Scientist: The target is a bacterial protein containing a 4-fold beta flower domain. Where does our 92-residue helical minibinder sit on it?

Colleague: Across a few strands and their neighboring loops, including a long stretch rich in glycine, proline and arginine. All the structures and binding outcomes here are computed predictions, not measurements.

Scientist: The target sequence is: MSDWIFGKNGQATMILNDDCIRNNRGQVIAWLNGDNVHSLRGQHVGWFEAGVLYDNRNQALGFLRNSTGYLPSRPGIGGTPGTPGFAGRPGRPGLAGAPGKPGRGGWSQNDLATYFNA

The starting binder, our first parent, is: MEEIIKEAVKLAKELGLSDPINIAQWVLQLLDSENGDFLSEEFLKEIEDLVKQFFKDRGLDYSDMNKYSKEVDKYINEVFGPRLVEYLKEYL

Computed backbone of the complex, before any changes:
């Protein structure tokens, strides 16, 4: 099961697909483990709760169309692209421990489209 | 290029991956995400064509990608994965 994730500008640039996040080329760029989000390298990089993706400072990074989680504002959303061909699934590495969750605030200073690019 | 691939394979193994296809996919997707244009447009088109073939061979509509994502991944790993392993064989 997959669904588009929208950034603060209302553009869909990432795909939630089961236990992973894929970019708009269908490639896996992050892992989900419970509420925790990890990079491909297994490092903790944020949280995902109630349809909202938060960065490593717990600031809002992206959201699903039907999300109910906290957002500082809810932008208008554009159309979705066609779903890309999925490129195959890589192995999931060992995942590092998650830090304590900071308090929520505003929108992340990072862009959804580039946040997971190392 | 050769050192980047070698280091990524080493890291994949240190992080607990052991299956050659899983490692090859991990390395290629990591390097593509971190280096931008690591995968050529021809390479990406080949993957897309295989995905289209998956749907065509089964009489399924490509618009149902979300429904069949697990089957598509398995197909790509099985059909294309050995080629990835061969490409990286000196490092695996």
């Amino acid at each position: 099961m997959s669904d588009w994730i929208f950034g603060k500008n209302g553009q869909a640039t990432m795909i939630l697909n089961d236990d992973c996040i894929r970019n708009n080329r269908g490639q896996v760029i992050a892992w989900l483990n419970g509420d925790n989000v990890h990079s491909l390298r297994g490092q903790h990089v944020g949280w995902f709760e109630a349809g909202v993706l938060y960065d490593n400072r717990n600031q809002a990074l992206g959201f699903l169309r039907n999300s109910t989680g906290y957002l500082p504002s809810r932008p208008g959303i554009g159309g979705t692209p066609g779903t890309p061909g999925f490129a195959g699934r890589p192995g999931r590495p060992g995942l590092a421990g998650a830090p304590g969750k900071p308090g929520r605030g505003g929108w992340s200073q990072n862009d959804l489209a580039t946040y997971f690019n190392a | 290029m050769e050192e980047i691939i070698k280091e990524a394979v080493k890291l994949a193994k240190e992080l607990g991956l052991s299956d050659p296809i899983n490692i090859a996919q991990w390395v290629l997707q990591l390097l593509d995400s971190e280096n931008g244009d690591f995968l050529s447009e021809e390479f990406l088109k080949e993957i897309e064509d295989l995905v289209k073939q998956f749907f065509k061979d089964r009489g399924l509509d490509y618009s149902d990608m979300n429904k069949y994502s697990k089957e598509v991944d398995k197909y790509i790993n099985e059909v294309f994965g050995p080629r990835l392993v061969e490409y990286l064989k000196e490092y695996l």

Take L17Y+W26L+L44E. Binder L17 touches target G91 and R92, W26 lies against L40, R41 and P90 and hydrogen-bonds to the L40 backbone, and L44 meets R25. Is this variant predicted to improve or spoil binding?

Colleague: It seems to do neither, so the parent stays. Y17 hydrogen-bonds to the target's G91 backbone and E44 forms a salt bridge with R25, but L26 gives up the L40 bond and the R41 contact. Gains and losses may cancel.

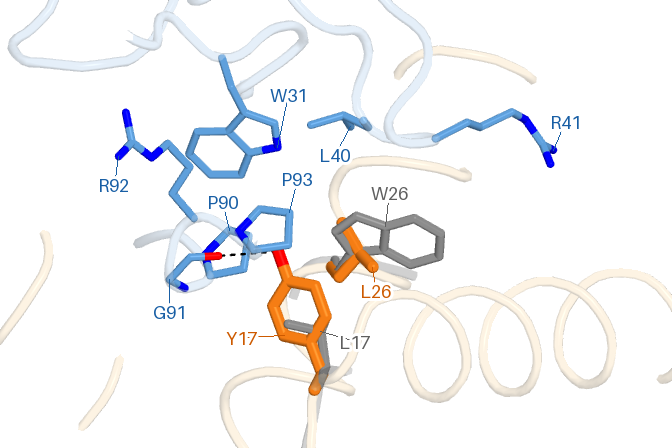
L17Y and W26L near target L40, R41 and P90 to P93, with old side chains gray, new ones orange and target residues blue. Throughout, dashed lines are the polar contacts of just the one model drawn; some don't hold up in repeat predictions, and the text doesn't count them.

Scientist: In Q29N+D49E, Q29 on the binder's second helix touches target Q27 and P90 and hydrogen-bonds to the V28 and G88 backbones. D49 has no lasting partner. Which way should affinity shift?

Colleague: Upward, by prediction, and this becomes the parent. The shorter N29 keeps only Q27 and the V28 bond, while E49 stays out of contact. Binder M65 and V72 now reach target G85 and F86, perhaps reflecting closer seating, but neither replacement can be credited alone.

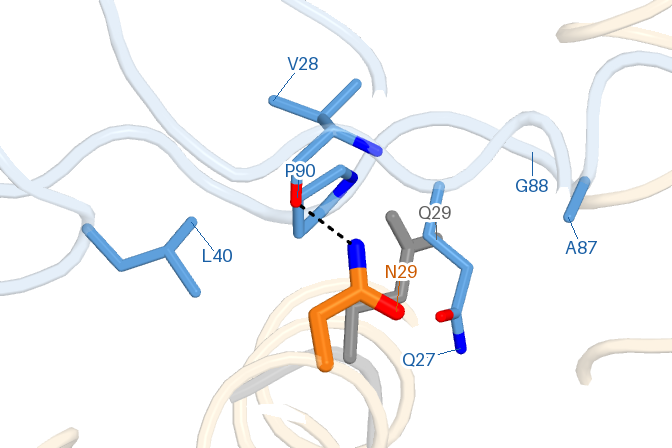
Q29N beside target Q27, V28, G88 and P90.

Scientist: N66, on the binder's fourth helix, hydrogen-bonds to target S2. Is N66M expected to bind worse than the parent?

Colleague: No, it's predicted to bind better, and it is carried forward. Methionine spreads over target S2, D3, W4, I15 and T83. Its long, flexible side chain probably covers nonpolar surface that asparagine cannot reach.

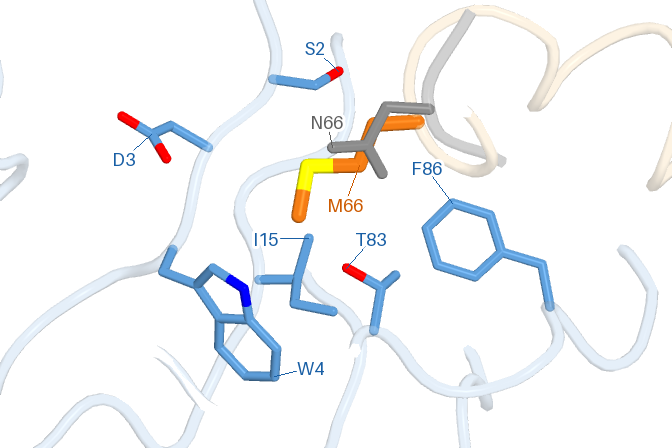
N66M among target S2, D3, W4, I15 and T83.

Scientist: Binder S33 only grazes target I29, L40 and N117. What does S33Y do to the modelled complex's strength?

Colleague: It weakens it greatly in the model. The ring rests against target Q27, I29 and L40, but binder N29 loses Q27. The added bulk may crowd out a useful neighbor.

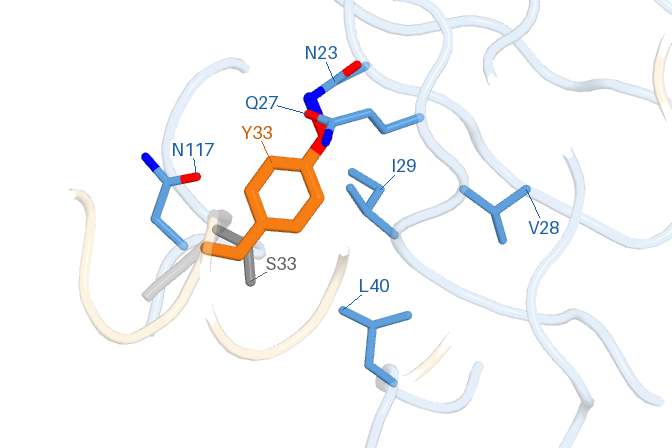
S33Y near target Q27, I29 and L40.

Scientist: L30, on the binder's second helix, nestles against target L40 and R41. What's the verdict on L30K?

Colleague: Very unfavorable: predicted binding is much weaker, and no reliable bound arrangement emerges. Presumably a positive charge fits badly between a leucine and an arginine.

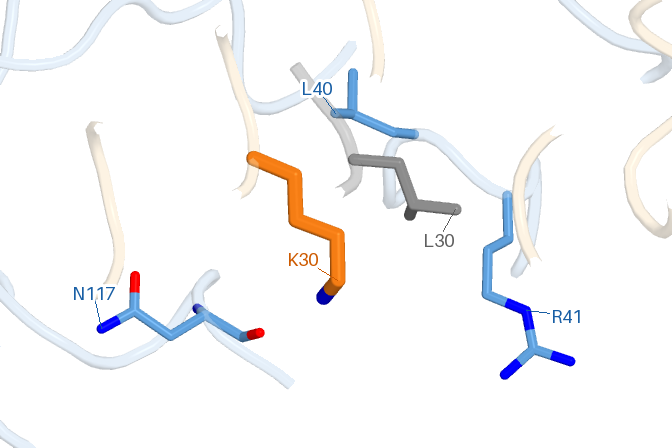
L30K beside target L40 and R41.

Scientist: Binder W26 still holds target L40, R41 and P90, and D57 has no regular partner. Does W26Y+D57E reduce predicted affinity?

Colleague: No, it leaves it about as is, and the parent stays. Y26 keeps the L40 backbone bond and P90, drops R41, and adds target P93 and a hydrogen bond to W31. E57 stays clear. One hydrogen-bonding aromatic apparently can stand in for another.

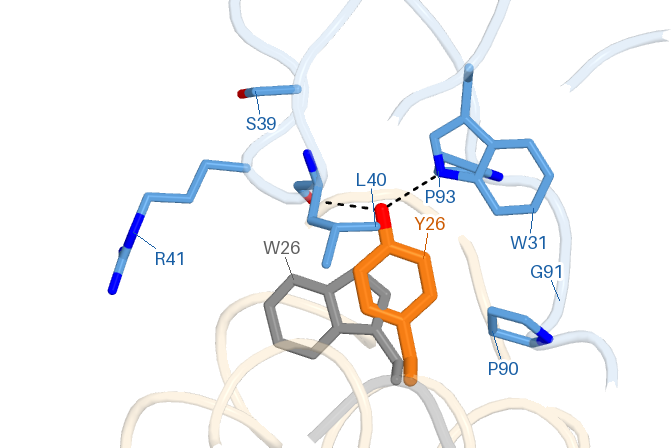
W26Y among target W31, L40, R41, P90 and P93.

Scientist: W26Y+N29H changes that same tryptophan, plus binder N29, which touches target Q27 and bonds to the V28 backbone. Should it help or harm binding?

Colleague: It's predicted to harm it. Y26 sits as before, while H29 touches target Q27, V28 and P90 without the backbone bond, and binder L15 and L30 lose R41. Since W26Y is tolerated alongside D57E, histidine is the likelier cause.

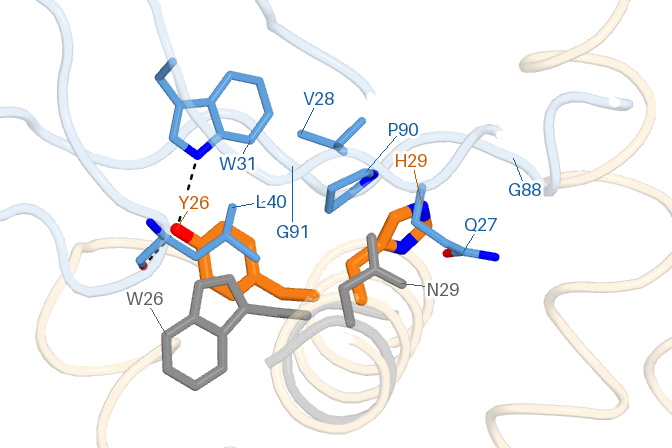
W26Y and N29H near target Q27, V28, W31, L40 and P90.

Scientist: Q25, on the binder's second helix, leans on target P90. Where does Q25K send affinity?

Colleague: Sharply downward, in the prediction. Lysine adds target A87 and G88 and bonds to the A87 backbone, yet binder W26 loses P90. The new charge may be unwelcome on an arginine-rich loop, though the contacts don't establish that.

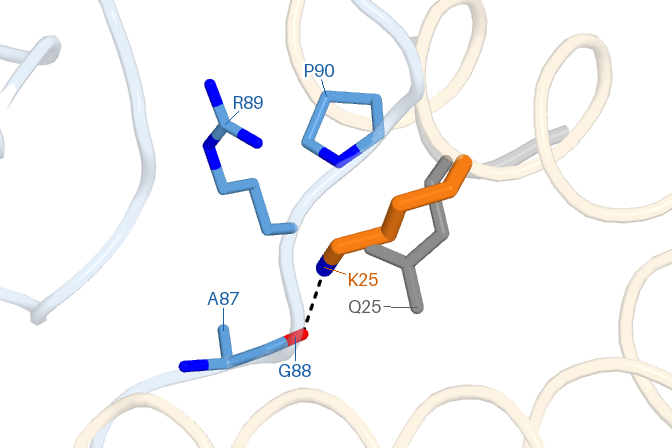
Q25K along target A87 to P90.

Scientist: Binder E34 makes a salt bridge with target R41 and touches A118. Is E34A predicted to be a worse binder?

Colleague: No, they're comparable, and the parent stays. Alanine loses the bridge and just brushes A118, while binder S33 gains a bond to the A118 backbone. The bridge seems dispensable, perhaps because water competes for those charges.

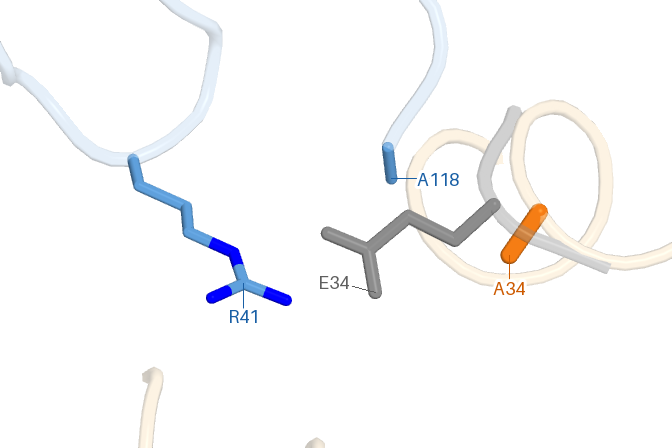
E34A near target R41 and A118.

Scientist: In L11F+V72L, binder L11 hardly reaches target R41, and V72 rests on F86. What happens to the complex?

Colleague: It's predicted to be much weaker. F11 now lies against target R41 and L72 keeps F86, while binder N29 loses Q27. Larger side chains might disturb the binder's own helix packing, but the contacts explain little.

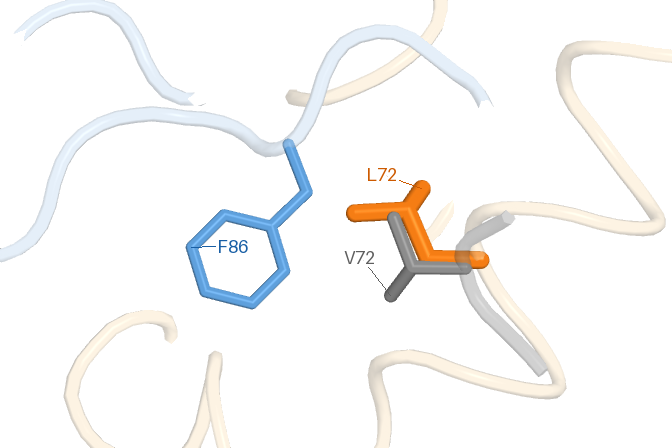
V72L beside target F86.

Scientist: Take N29A+E34G+M65L. Binder N29 holds target Q27 and V28, E34 pairs with R41, and M65 covers T83, G85 and F86. What's the call on binding?

Colleague: Strongly unfavorable by prediction, with no trustworthy placement on the target. Alanine cannot make a side-chain hydrogen bond, glycine can loosen a helix, and leucine has less reach than methionine. Any of these could contribute.

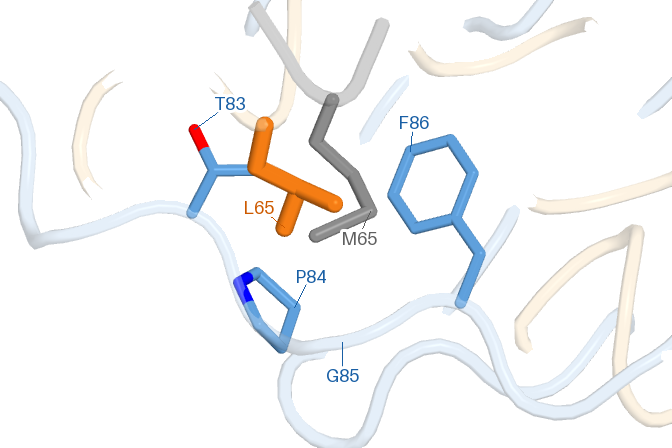
M65L, laid onto the parent's pose, near target T83 to F86.

Scientist: Binder L30 lies against target L40 and R41, L39 skims R25 and Q27, and Y62 hydrogen-bonds to the G85 backbone. Does L30G+L39P+Y62F lower affinity?

Colleague: Yes, predicted affinity falls steeply, and the binder's position becomes uncertain. Glycine removes a nonpolar side chain, proline may distort the third helix, and phenylalanine lacks the bonding hydroxyl. Their effects can't be separated.

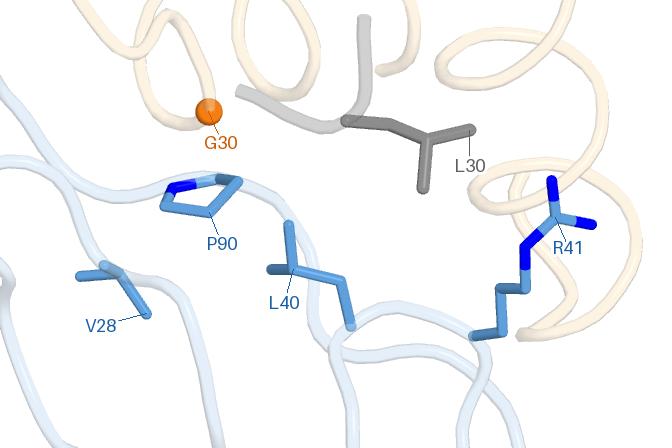
L30G, laid onto the parent's pose, near target L40 and R41.

Scientist: L39E+S69L changes that lightly engaged leucine and binder S69, which hydrogen-bonds to target N17 and touches F86. Is binding likely to gain or suffer?

Colleague: It's predicted to suffer badly, again without a dependable bound structure. Leucine cannot make serine's bond and may be too large there, while a charge at 39 could unsettle the binder's fold.

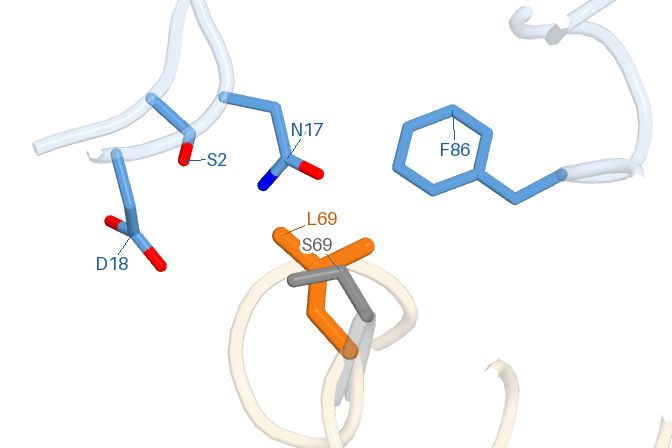
S69L, laid onto the parent's pose, near target N17 and F86.

Scientist: Return to binder L30, against target L40 and R41. In which direction does L30R move affinity?

Colleague: Far downward, the model predicts. R30 puts its positive charge next to target R41, and binder E34 loses its bridge to that residue. Repulsion would fit the lysine result too.

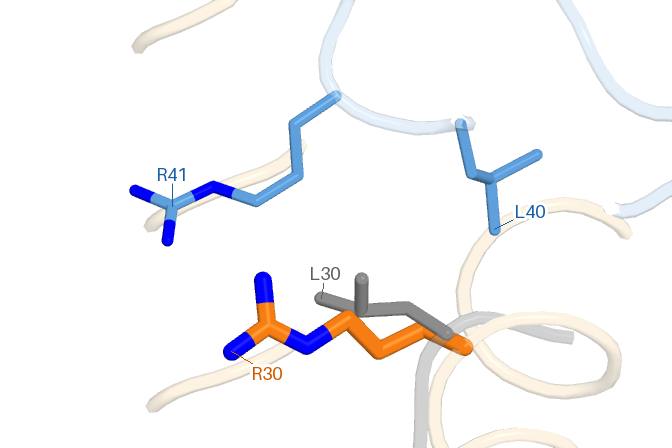
L30R beside target L40 and R41.

Scientist: Consider Q25W+D32R+M66N. Binder Q25 touches target P90, D32 pairs with R25 and bonds to Q27, and M66 covers the patch around W4 and I15. Does this bind worse than the parent?

Colleague: Yes, far worse in the prediction. W25 lies on target A87 and P90, R32 faces target R25 with the same charge, and N66 keeps only S2. Undoing the methionine gain probably hurts, and repulsion may add to it.

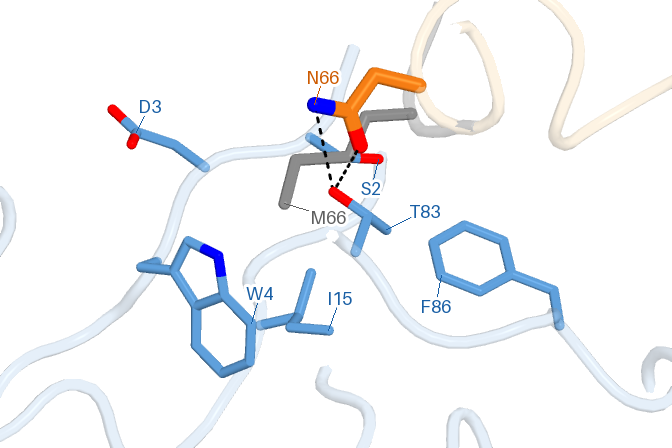
M66N near target S2, W4, I15 and T83.

Scientist: What does M66D alone do to the complex, given methionine's spread over target S2, D3, W4, I15 and T83?

Colleague: It's expected to weaken it severely. Aspartate hydrogen-bonds to target S2 but leaves the rest uncovered, and binder S69 loses its bond to N17. As with asparagine, polar bonding seems a poor substitute for nonpolar coverage.

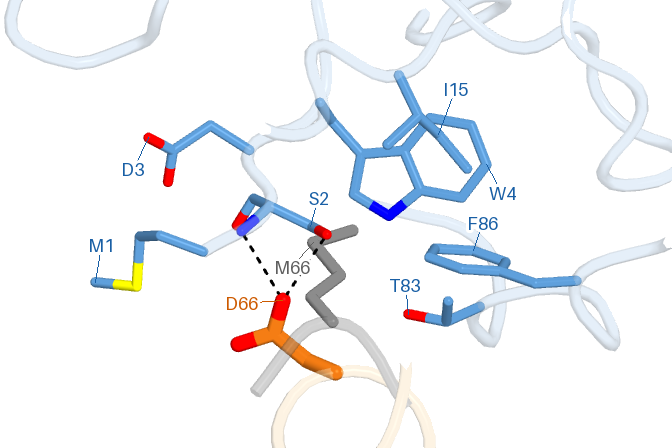
M66D near target S2, D3, W4 and I15.

Scientist: In L30M+N77D, binder L30 meets target L40 and R41, and N77 hydrogen-bonds to the R89 backbone. What's the binding verdict?

Colleague: Unfavorable, with a large predicted loss. M30 keeps both partners, while D77 loses the bond and scarcely reaches R89. Aspartate lacks asparagine's hydrogen-bond donor, which could explain it, but methionine may also fit less snugly.

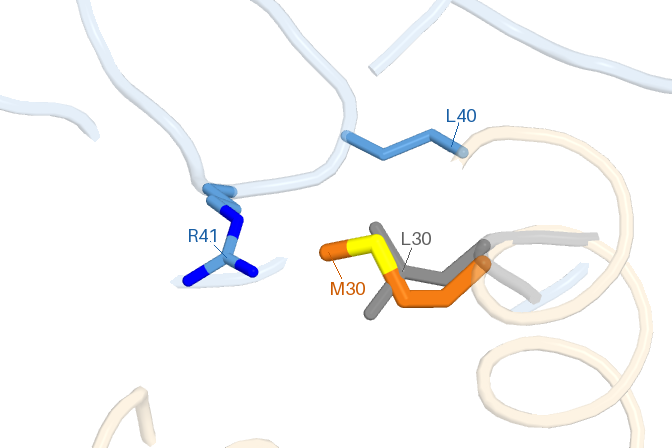
L30M against target L40 and R41.

Scientist: Binder L11 grazes target R41, Q25 rests on P90, and L88 has no consistent target partner. Does L11S+Q25L+L88F reduce affinity?

Colleague: No, it raises predicted affinity, and this becomes the parent. S11 remains marginal, F88 stays off the target, L25 keeps P90, and binder N29 gains a hydrogen bond to Q27. Leucine plausibly suits proline's nonpolar ring, but the three replacements share the credit.

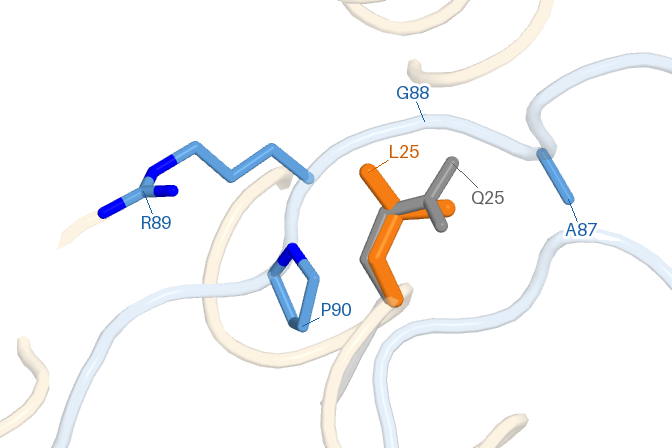
Q25L beside target A87 to P90.

Scientist: D37, on the binder's third helix, lies against target R25 and forms a salt bridge with it. Would D37E improve or spoil binding?

Colleague: Neither, by prediction, so the parent stays. Glutamate keeps the bridge, suggesting that either acid's length will do.

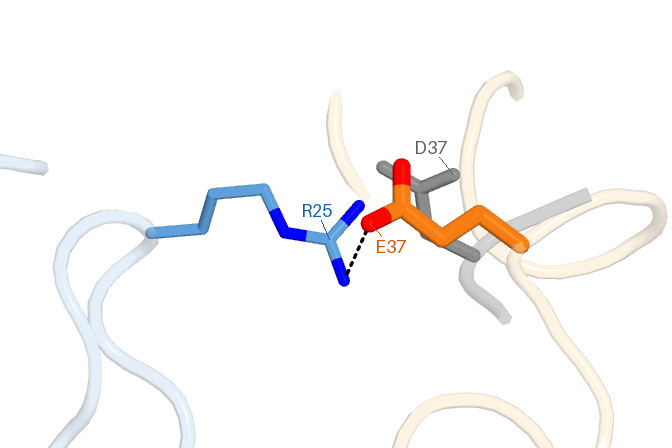
D37E beside target R25.

Scientist: Which design comes out best overall?

Colleague: The one carrying L11S+Q25L+Q29N+D49E+N66M+L88F. It has a confidently modelled interface and is predicted to bind far better than the start.

Its sequence is: MEEIIKEAVKSAKELGLSDPINIALWVLNLLDSENGDFLSEEFLKEIEELVKQFFKDRGLDYSDMMKYSKEVDKYINEVFGPRLVEYFKEYL

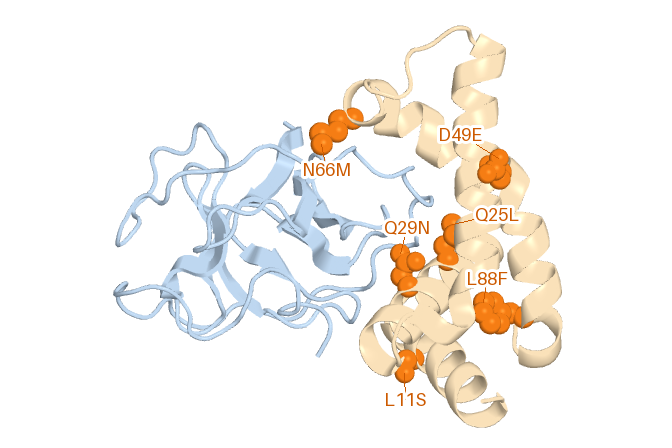
The whole final complex, with the target pale blue, the binder pale orange and side chains that differ from the start as orange spheres.

Scientist: So what does this target want from a binder?

Colleague: The predictions favor nonpolar coverage in two places: methionine at binder 66 over target W4 and I15, and leucine at 30 against L40 and R41. Beside the latter, 26 accepts tryptophan or tyrosine, each bonding to the L40 backbone. Leucine at 25 on target P90 and asparagine at 29 by Q27 and V28 also look suitable, though both arrive with other replacements.

The best design also keeps binder M65 and V72 on target F86, hydrogen bonds from Y62, S69 and N77, and acids facing target R22 and R25. Their individual worth is unresolved, and the bridge from binder E34 appears optional.

The predictions argue against positive charge at binder 25 or 30, a short polar residue at 66, and a bulky ring at 33 or probably 29. Extra contacts alone are no guide, since several variants add them and still lose predicted affinity.